The target is an acyl dehydratase from Bradyrhizobium yuanmingense, possibly a single domain of the protein. Its binding site consists mostly of loops, with some helix and strand, and the binder is a helical minibinder of 64 residues.

Target sequence: MAGYIDLKDYAARKGQAVGTSRWFEIDQKRINEFAEVTEDRQFIHVDPEEAAKTPFRGTIAHGFLTLSMLLPMAVDALPGINGRIMSVNYGFDKIRFVTPVPSGSKIRAHFKLVDVTPRSPMEFLTRSEVSVEIQGIEKPALIAEWLGIAHFAEPMEI

Starting binder: DDIAEEMAEWMLEEAEESDASEEDKERLRELAEELREADENGDDEAYDELFWEAWEFYYEYITR

The predicted pose of the binder on its target:
Amino acid sequence: MAGYIDLKDYAARKGQAVGTSRWFEIDQKRINEFAEVTEDRQFIHVDPEEAAKTPFRGTIAHGFLTLSMLLPMAVDALPGINGRIMSVNYGFDKIRFVTPVPSGSKIRAHFKLVDVTPRSPMEFLTRSEVSVEIQGIEKPALIAEWLGIAHFAEPMEI
Amino acid sequence: DDIAEEMAEWMLEEAEESDASEEDKERLRELAEELREADENGDDEAYDELFWEAWEFYYEYITR
């Protein structure tokens, strides 16, 4: 946990790296559960025996599973914002799935603040560049530009 | 060790041995060729997109 920062000071870090999460393991159990919940049961995700016969040499995570891990990675990586009462996962300007994540891999997210802009006196749009690293692999699992809305109980200045 | 090139070659080899239609095999060959061209041109966005397109086509039309 990176501690707490005032909104104004966070916004001043525009263009800078603002956090890196700890490693999270993407094991086969998690992949199997995601496959059931999403009904995406492709053999490359859920059948280790058949997947081992491919050049992947084993199963890989769904791209959307990796994407879904952004929230816990952000919670771990980013500072809390003083006075923030709620954050909304608002959407993305882009997402690109780059490298398959082998079952059993560890991933972590790197965050760079693009900007913080007011939507109202108490609501601020945050835009972050995200890169998800796979431990031991040079190319990222995915890259994204992620949008959040920070809500406050009183007007804020940036 | 470029896993994307290895995977493309593997998919083509498996497709040639499969019961898939010649039309589907030809489409996979086209995707694999486009993937190699994107790699040669250094077009990383096209490469990433074509890799997943080729895999999904292989899965949907060659293995089924």

At the outset, binder helix 1 lies against the target loop from K53 to R57, while helix 3 reaches from target R96, V98 and K139 across F56 to Q42, F43 and I44. All structures here are modeled, so every effect on binding is a prediction, not a measurement. Each mutant is built from and compared with the reference, the best design so far, initially the starting binder.

What happens when helix 1 receives E6->Q and W10->S?

The pair is expected to reduce affinity. In the reference, E6 rests on target P55 and forms a salt bridge with R57, while W10 covers target T54 and P55 and hydrogen bonds to the K53 backbone. The mutant cannot be placed reliably. Losing the charge, the large ring or both may be responsible.

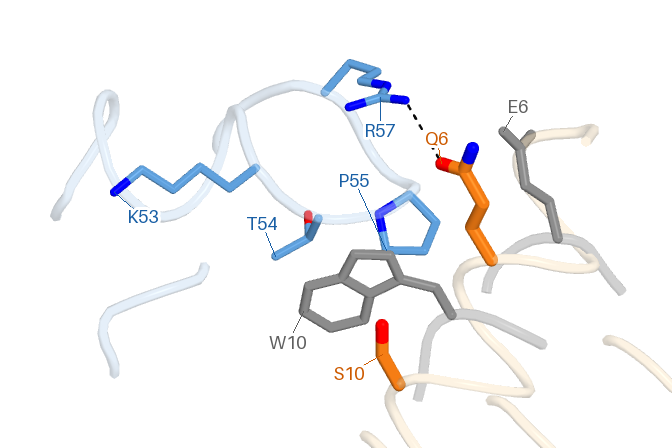
Binder E6->Q and W10->S are shown with old side chains in gray, new ones in orange, and target K53, T54, P55 and R57 in blue. The close-ups each come from a single predicted structure, whose polar contacts are dashed; the text goes by what most predictions agree on, which may be fewer bonds.

How does the binder fare with M7->K and E56->Y?

Predicted affinity falls. Binder M7 lies against target P55 and F56, and binder E56 hydrogen bonds to target Q42. No dependable arrangement emerges for the mutant. Lysine plausibly suits that nonpolar patch poorly, although its effect cannot be separated from the tyrosine's.

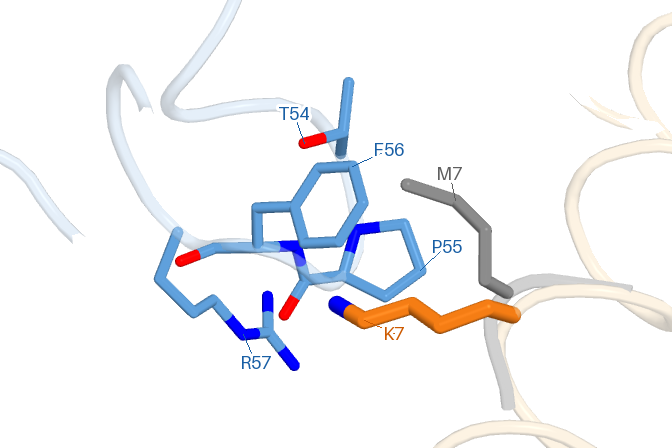
Binder M7->K is overlaid on the earlier design's pose, near target T54, P55, F56 and R57.

What follows from R29->K in helix 2 and T63->R in the terminal loop?

These mutations are expected to enhance affinity, and the mutant becomes the reference. Position 29 has no lasting target contact before or after. Neither does T63, but R63 lies against target F43 and forms a salt bridge with E50. Binder W52 also gains a hydrogen bond to the target V98 backbone, and binder W55 gains packing against target Q42. Arginine, with its long stem and charged tip, is the likelier contributor, though it is not tested alone.

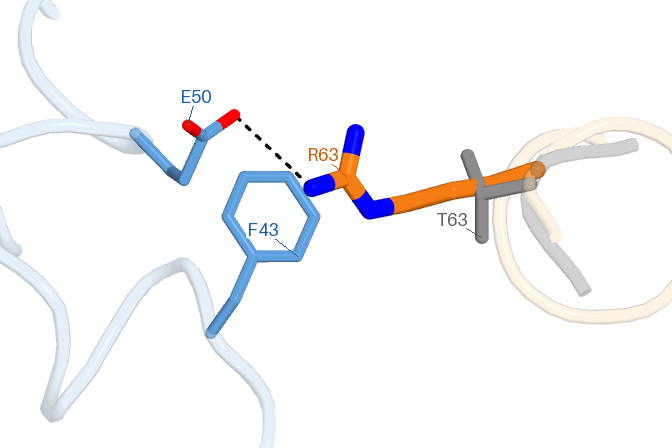
Binder T63->R appears beside target F43 and E50.

What is the effect of combining W55->V, Y59->N and R63->V?

A large reduction in affinity is expected. On helix 3, W55 hydrogen bonds to target Q42 and nestles against Q42, F43, I44 and F56. Binder Y59 also meets target Q42 and F43, while R63 engages target F43 and E50. The mutant's placement is uncertain, and the shorter side chains probably cannot cover this patch.

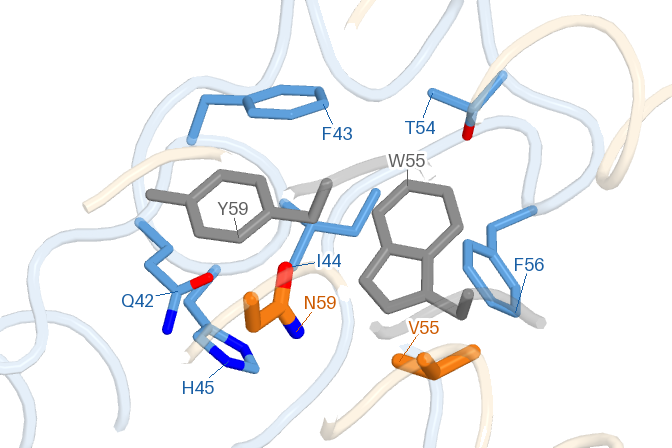
Binder W55->V and Y59->N are drawn with target Q42, F43, I44, H45, T54 and F56.

How does a mutant with W10->Y and R63->A compare?

It is expected to bind more weakly. Y10 preserves the tryptophan's packing on target T54 and P55, whereas A63 gives up target F43 and E50. Binder W52 loses its hydrogen bond to target V98, although it gains contact with target F56, as binder D48 does with target R96. The contacts point toward the missing arginine without proving it responsible.

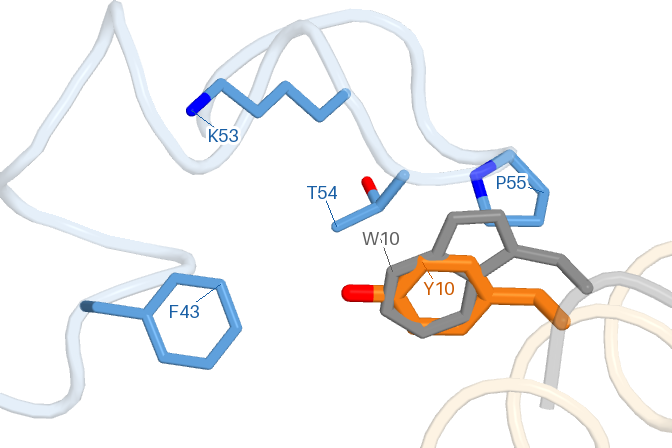
Binder W10->Y is shown near target F43, K53, T54 and P55.

What about I3->L in helix 1 with Y47->E in helix 3?

Enhanced affinity is predicted, so both mutations join the reference. Where I3 touches target F56, L3 meets target P55 and P100, and binder W52 now packs against F56. Y47 only grazes target K139, and E47 has no stable partner. Leucine's different branching may fit the two proline rings better, but either mutation could contribute.

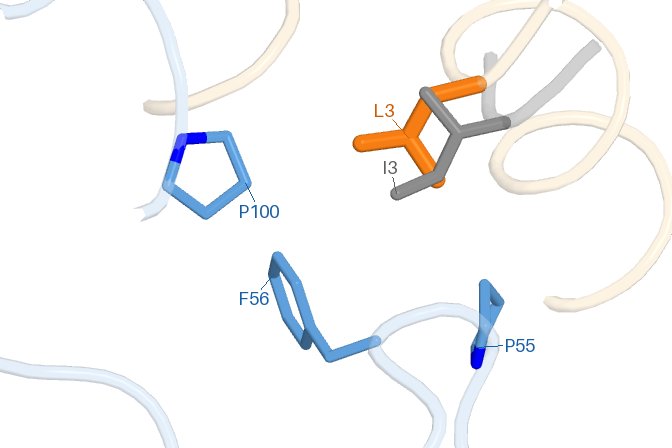
Binder I3->L appears with target P55, F56 and P100.

What do W55->T and Y59->D do?

They are expected to reduce affinity sharply. The reference's two rings cover target Q42 and F43, with W55 extending to target I44 and F56. With small polar residues in their place, the binder has no reliable modeled position. This again suggests that the patch needs broad, largely nonpolar side chains.

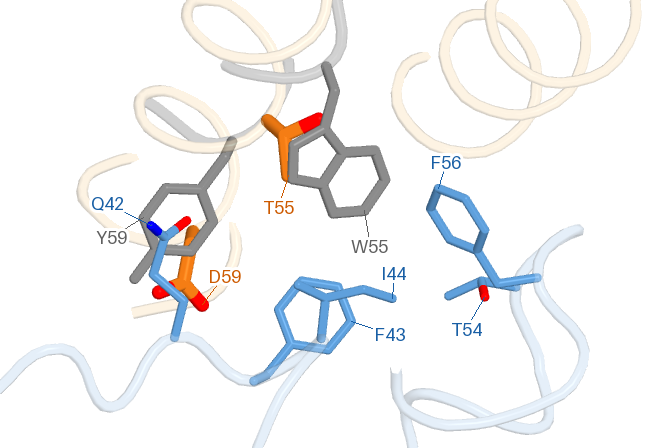
Binder W55->T and Y59->D are shown among target Q42, F43, I44, T54 and F56.

How does the interface respond to M7->A with F51->W?

Modeled affinity drops steeply. A7 keeps contact with target P55 but loses the methionine's reach to F56, while W51, on helix 3, touches target F56 as the phenylalanine does. Packing also disappears between binder E6 and target P55, and between binder W52 and target F56. A larger ring evidently does not make up for the shorter side chain, and may itself disturb the fit.

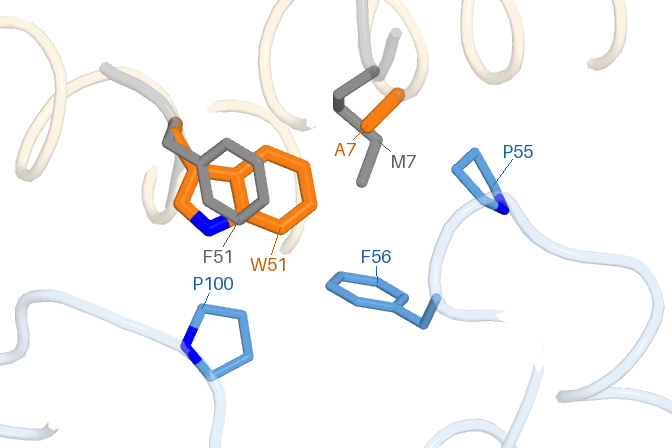
Binder M7->A and F51->W are drawn beside target P55, F56 and P100.

What results from pairing W10->Y with D48->K?

The pair is expected to reduce affinity greatly. In the reference, W10 contacts target K53, T54 and P55, while D48, on helix 3, touches target V98 and forms salt bridges with R96 and K139. The mutant yields no trustworthy pose. Repulsion between the lysine and those positive target residues is a reasonable, untested explanation.

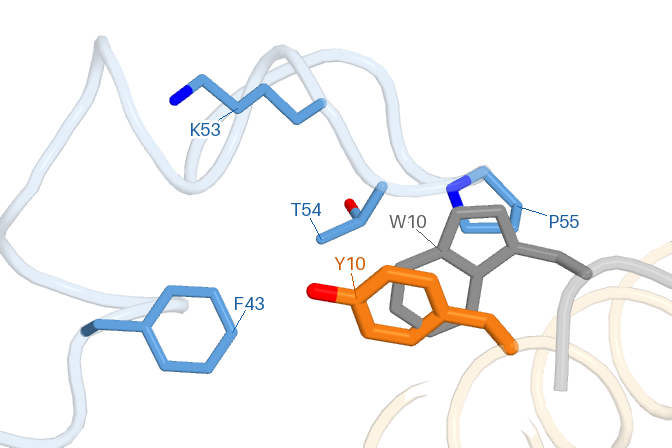
Binder W10->Y appears alongside target F43, K53, T54 and P55.

Where do F51->A and E56->R leave the binder?

Its predicted affinity is much lower. A51 loses the phenylalanine's contact with target F56, and binder R56 loses the glutamate's faint touch on target Q42. The salt bridge from binder E6 to target R57 also goes. New contacts, from binder D1 to target K139 and binder L3 to target F56, do not compensate. The lost aromatic packing seems the likelier cause.

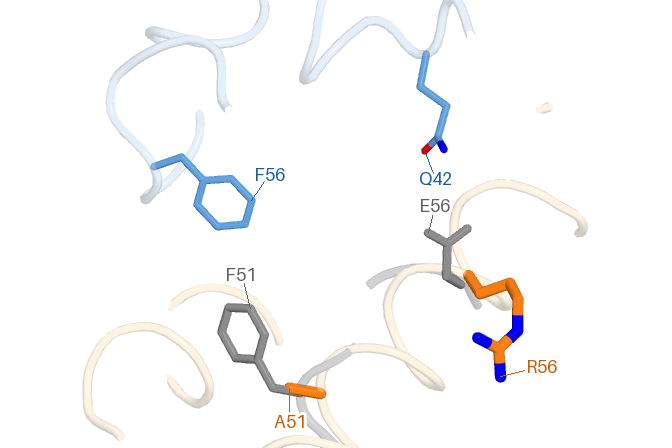
Binder F51->A and E56->R are shown with target Q42 and F56.

What comes of D48->W, W52->V and R63->H together?

Affinity is expected to fall substantially, and the mutant has no well-defined placement. The mutations remove the charges that pair with target R96, K139 and E50. They also remove binder W52, which lies against target F56, I60 and P100 and here hydrogen bonds to the F97 backbone. Valine's side chain offers neither that surface nor that bond, but each mutation's share is unknown.

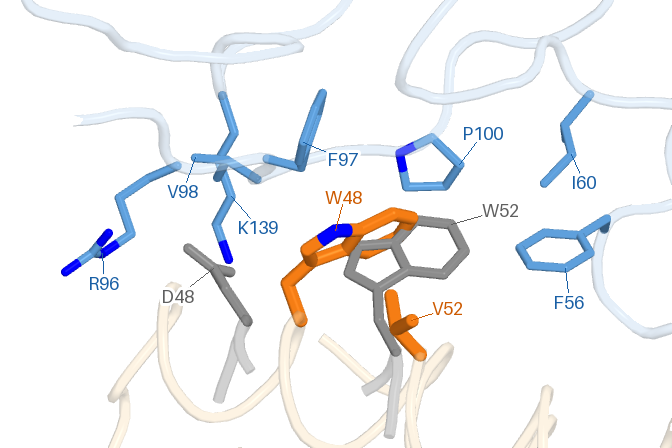
Binder D48->W and W52->V are drawn with target F56, I60, R96, F97, V98, P100 and K139.

How do L3->M, F51->R and Y59->S affect binding?

They are expected to reduce affinity. M3 keeps target P100 and trades P55 for F56. R51 replaces packing on target F56 with a hydrogen bond to the V98 backbone, bringing its positive charge near target K139. S59 merely brushes target Q42, where tyrosine covers Q42 and F43. Lost ring contacts and charge repulsion probably outweigh the new bond.

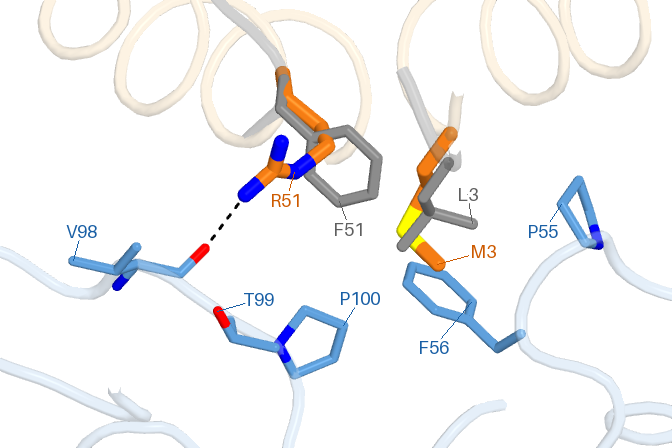
Binder L3->M and F51->R appear near target P55, F56, V98, T99 and P100.

What changes with E6->L and D48->N?

A large loss of affinity is predicted. L6 still touches target P55 and N48 still touches target V98, but the salt bridges to target R57, R96 and K139 vanish. Binder L3 also shifts from target P100 to F56, and binder W52 loses target F56 and I60. The cost may come from both lost charge pairing and looser packing.

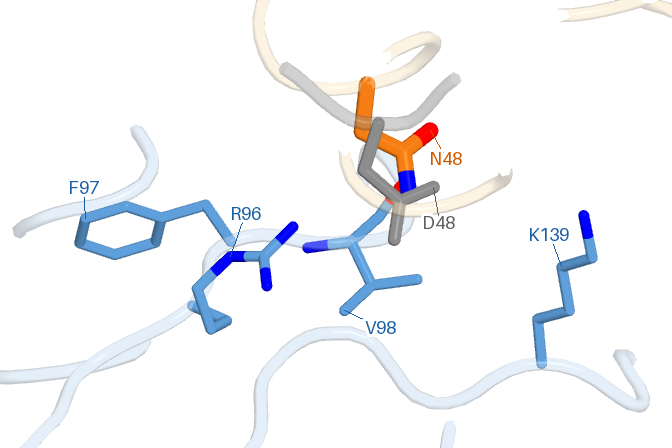
Binder D48->N is shown beside target R96, F97, V98 and K139.

What does D48->P do on its own?

It is expected to enhance affinity and is carried forward. Proline keeps the contact with target V98 while giving up the salt bridges to R96 and K139. Binder D44 and E47 now pair with target K139 instead, and binder E45 leaves target R96. Proline is often tolerated near the start of a helix, and its rigid ring may help position the neighboring acids. A charge at position 48 is therefore dispensable in this model.

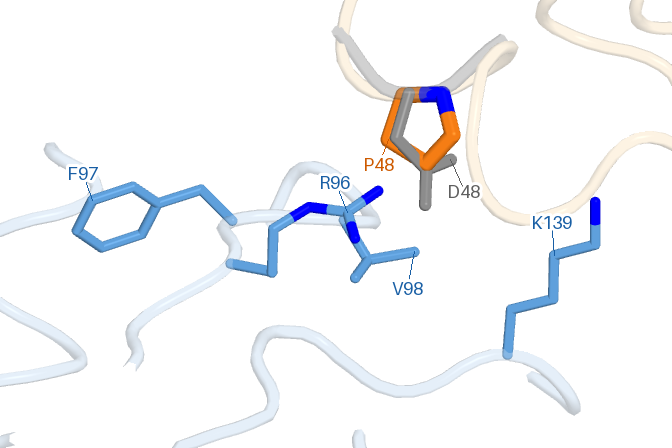
Binder D48->P is drawn with target R96, F97, V98 and K139.

How does the mutant carrying E45->R and P48->W perform?

Reduced affinity is expected. Binder loop residue 45, previously without a steady partner, now touches target I143, and W48 extends from target V98 to F56, T99 and P100. Binder E49 also pairs with target R96. However, binder L3 loses target P100, and binder E6 and E47 lose their salt bridges to target R57 and K139. The added contacts may displace more useful ones.

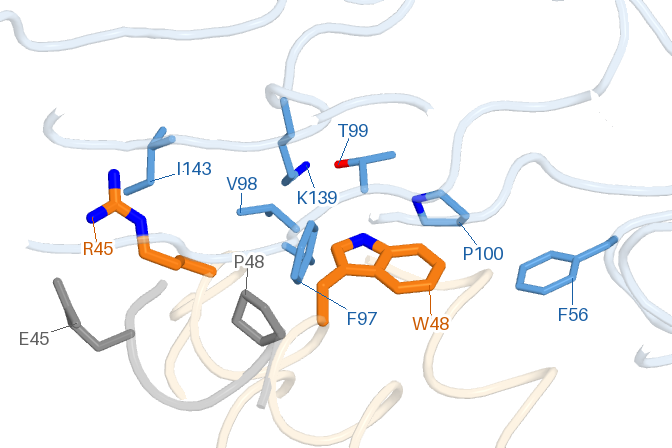
Binder E45->R and P48->W appear with target F56, V98, T99, P100, K139 and I143.

What is the outcome of F51->Y with R63->W?

Together they are expected to reduce affinity markedly. Y51 still meets target F56, and W63 meets target F43, the arginine's only steady partner in this reference. The salt bridge from binder D44 to target K139 is lost, but the contacts do not readily explain so large an effect.

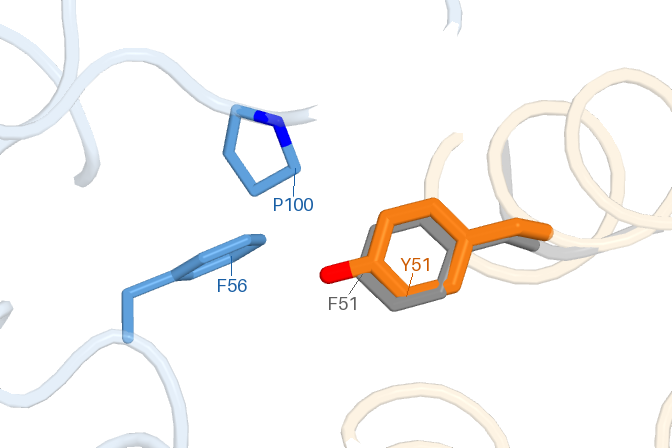
Binder F51->Y is shown next to target F56 and P100.

What happens with E9->D, W10->Y and A54->G?

The combination is expected to enhance affinity and becomes the reference. Binder positions 9 and 54 have no persistent target contact before or after, and Y10 covers target T54 and P55 as tryptophan does. Binder F51 gains target P100, and binder W55 gains target T54. The helices may settle a little differently, though no single mutation can be credited.

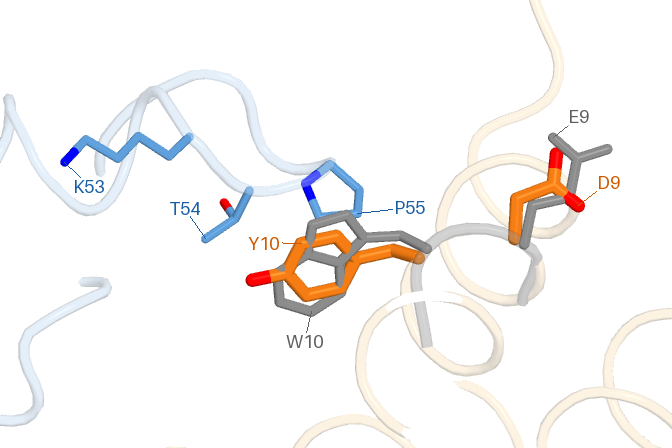
Binder W10->Y and E9->D are drawn near target K53, T54 and P55.

This mutant is the best design overall, with far higher predicted affinity than the start and a confidently modeled interface. It carries I3->L, E9->D, W10->Y, R29->K, Y47->E, D48->P, A54->G and T63->R.

Final binder: DDLAEEMADYMLEEAEESDASEEDKERLKELAEELREADENGDDEAEPELFWEGWEFYYEYIRR

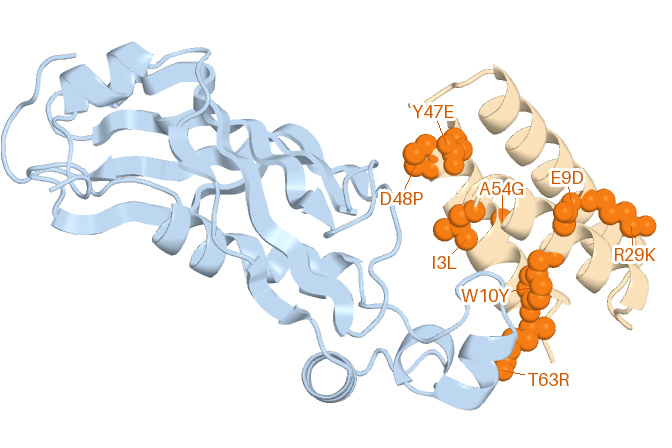
The whole final complex shows the target in pale blue, the binder in pale orange, and side chains that differ from the start as orange spheres.

For this target, the predictions favor an aromatic face on binder helix 3. F51 and W52 cover target F56 and P100, with W52 also reaching target I60 and the V98 backbone, while binder W55 and Y59 cover the patch around target Q42 and F43. On helix 1, they favor nonpolar L3 and M7 and an aromatic ring at position 10, all gathered around target P55.

At the edges, the predictions favor acids at binder positions 6 and 47, facing target R57 and K139, a compact proline at 48 against target V98, and arginine at 63 against target F43. They disfavor shrinking the interface aromatics, neutralizing binder E6, placing positive charge at binder positions 7, 48 or 51, and adding bulk at 48 or 51. These cautions come from combined mutations, so the cost of each individual change remains an inference.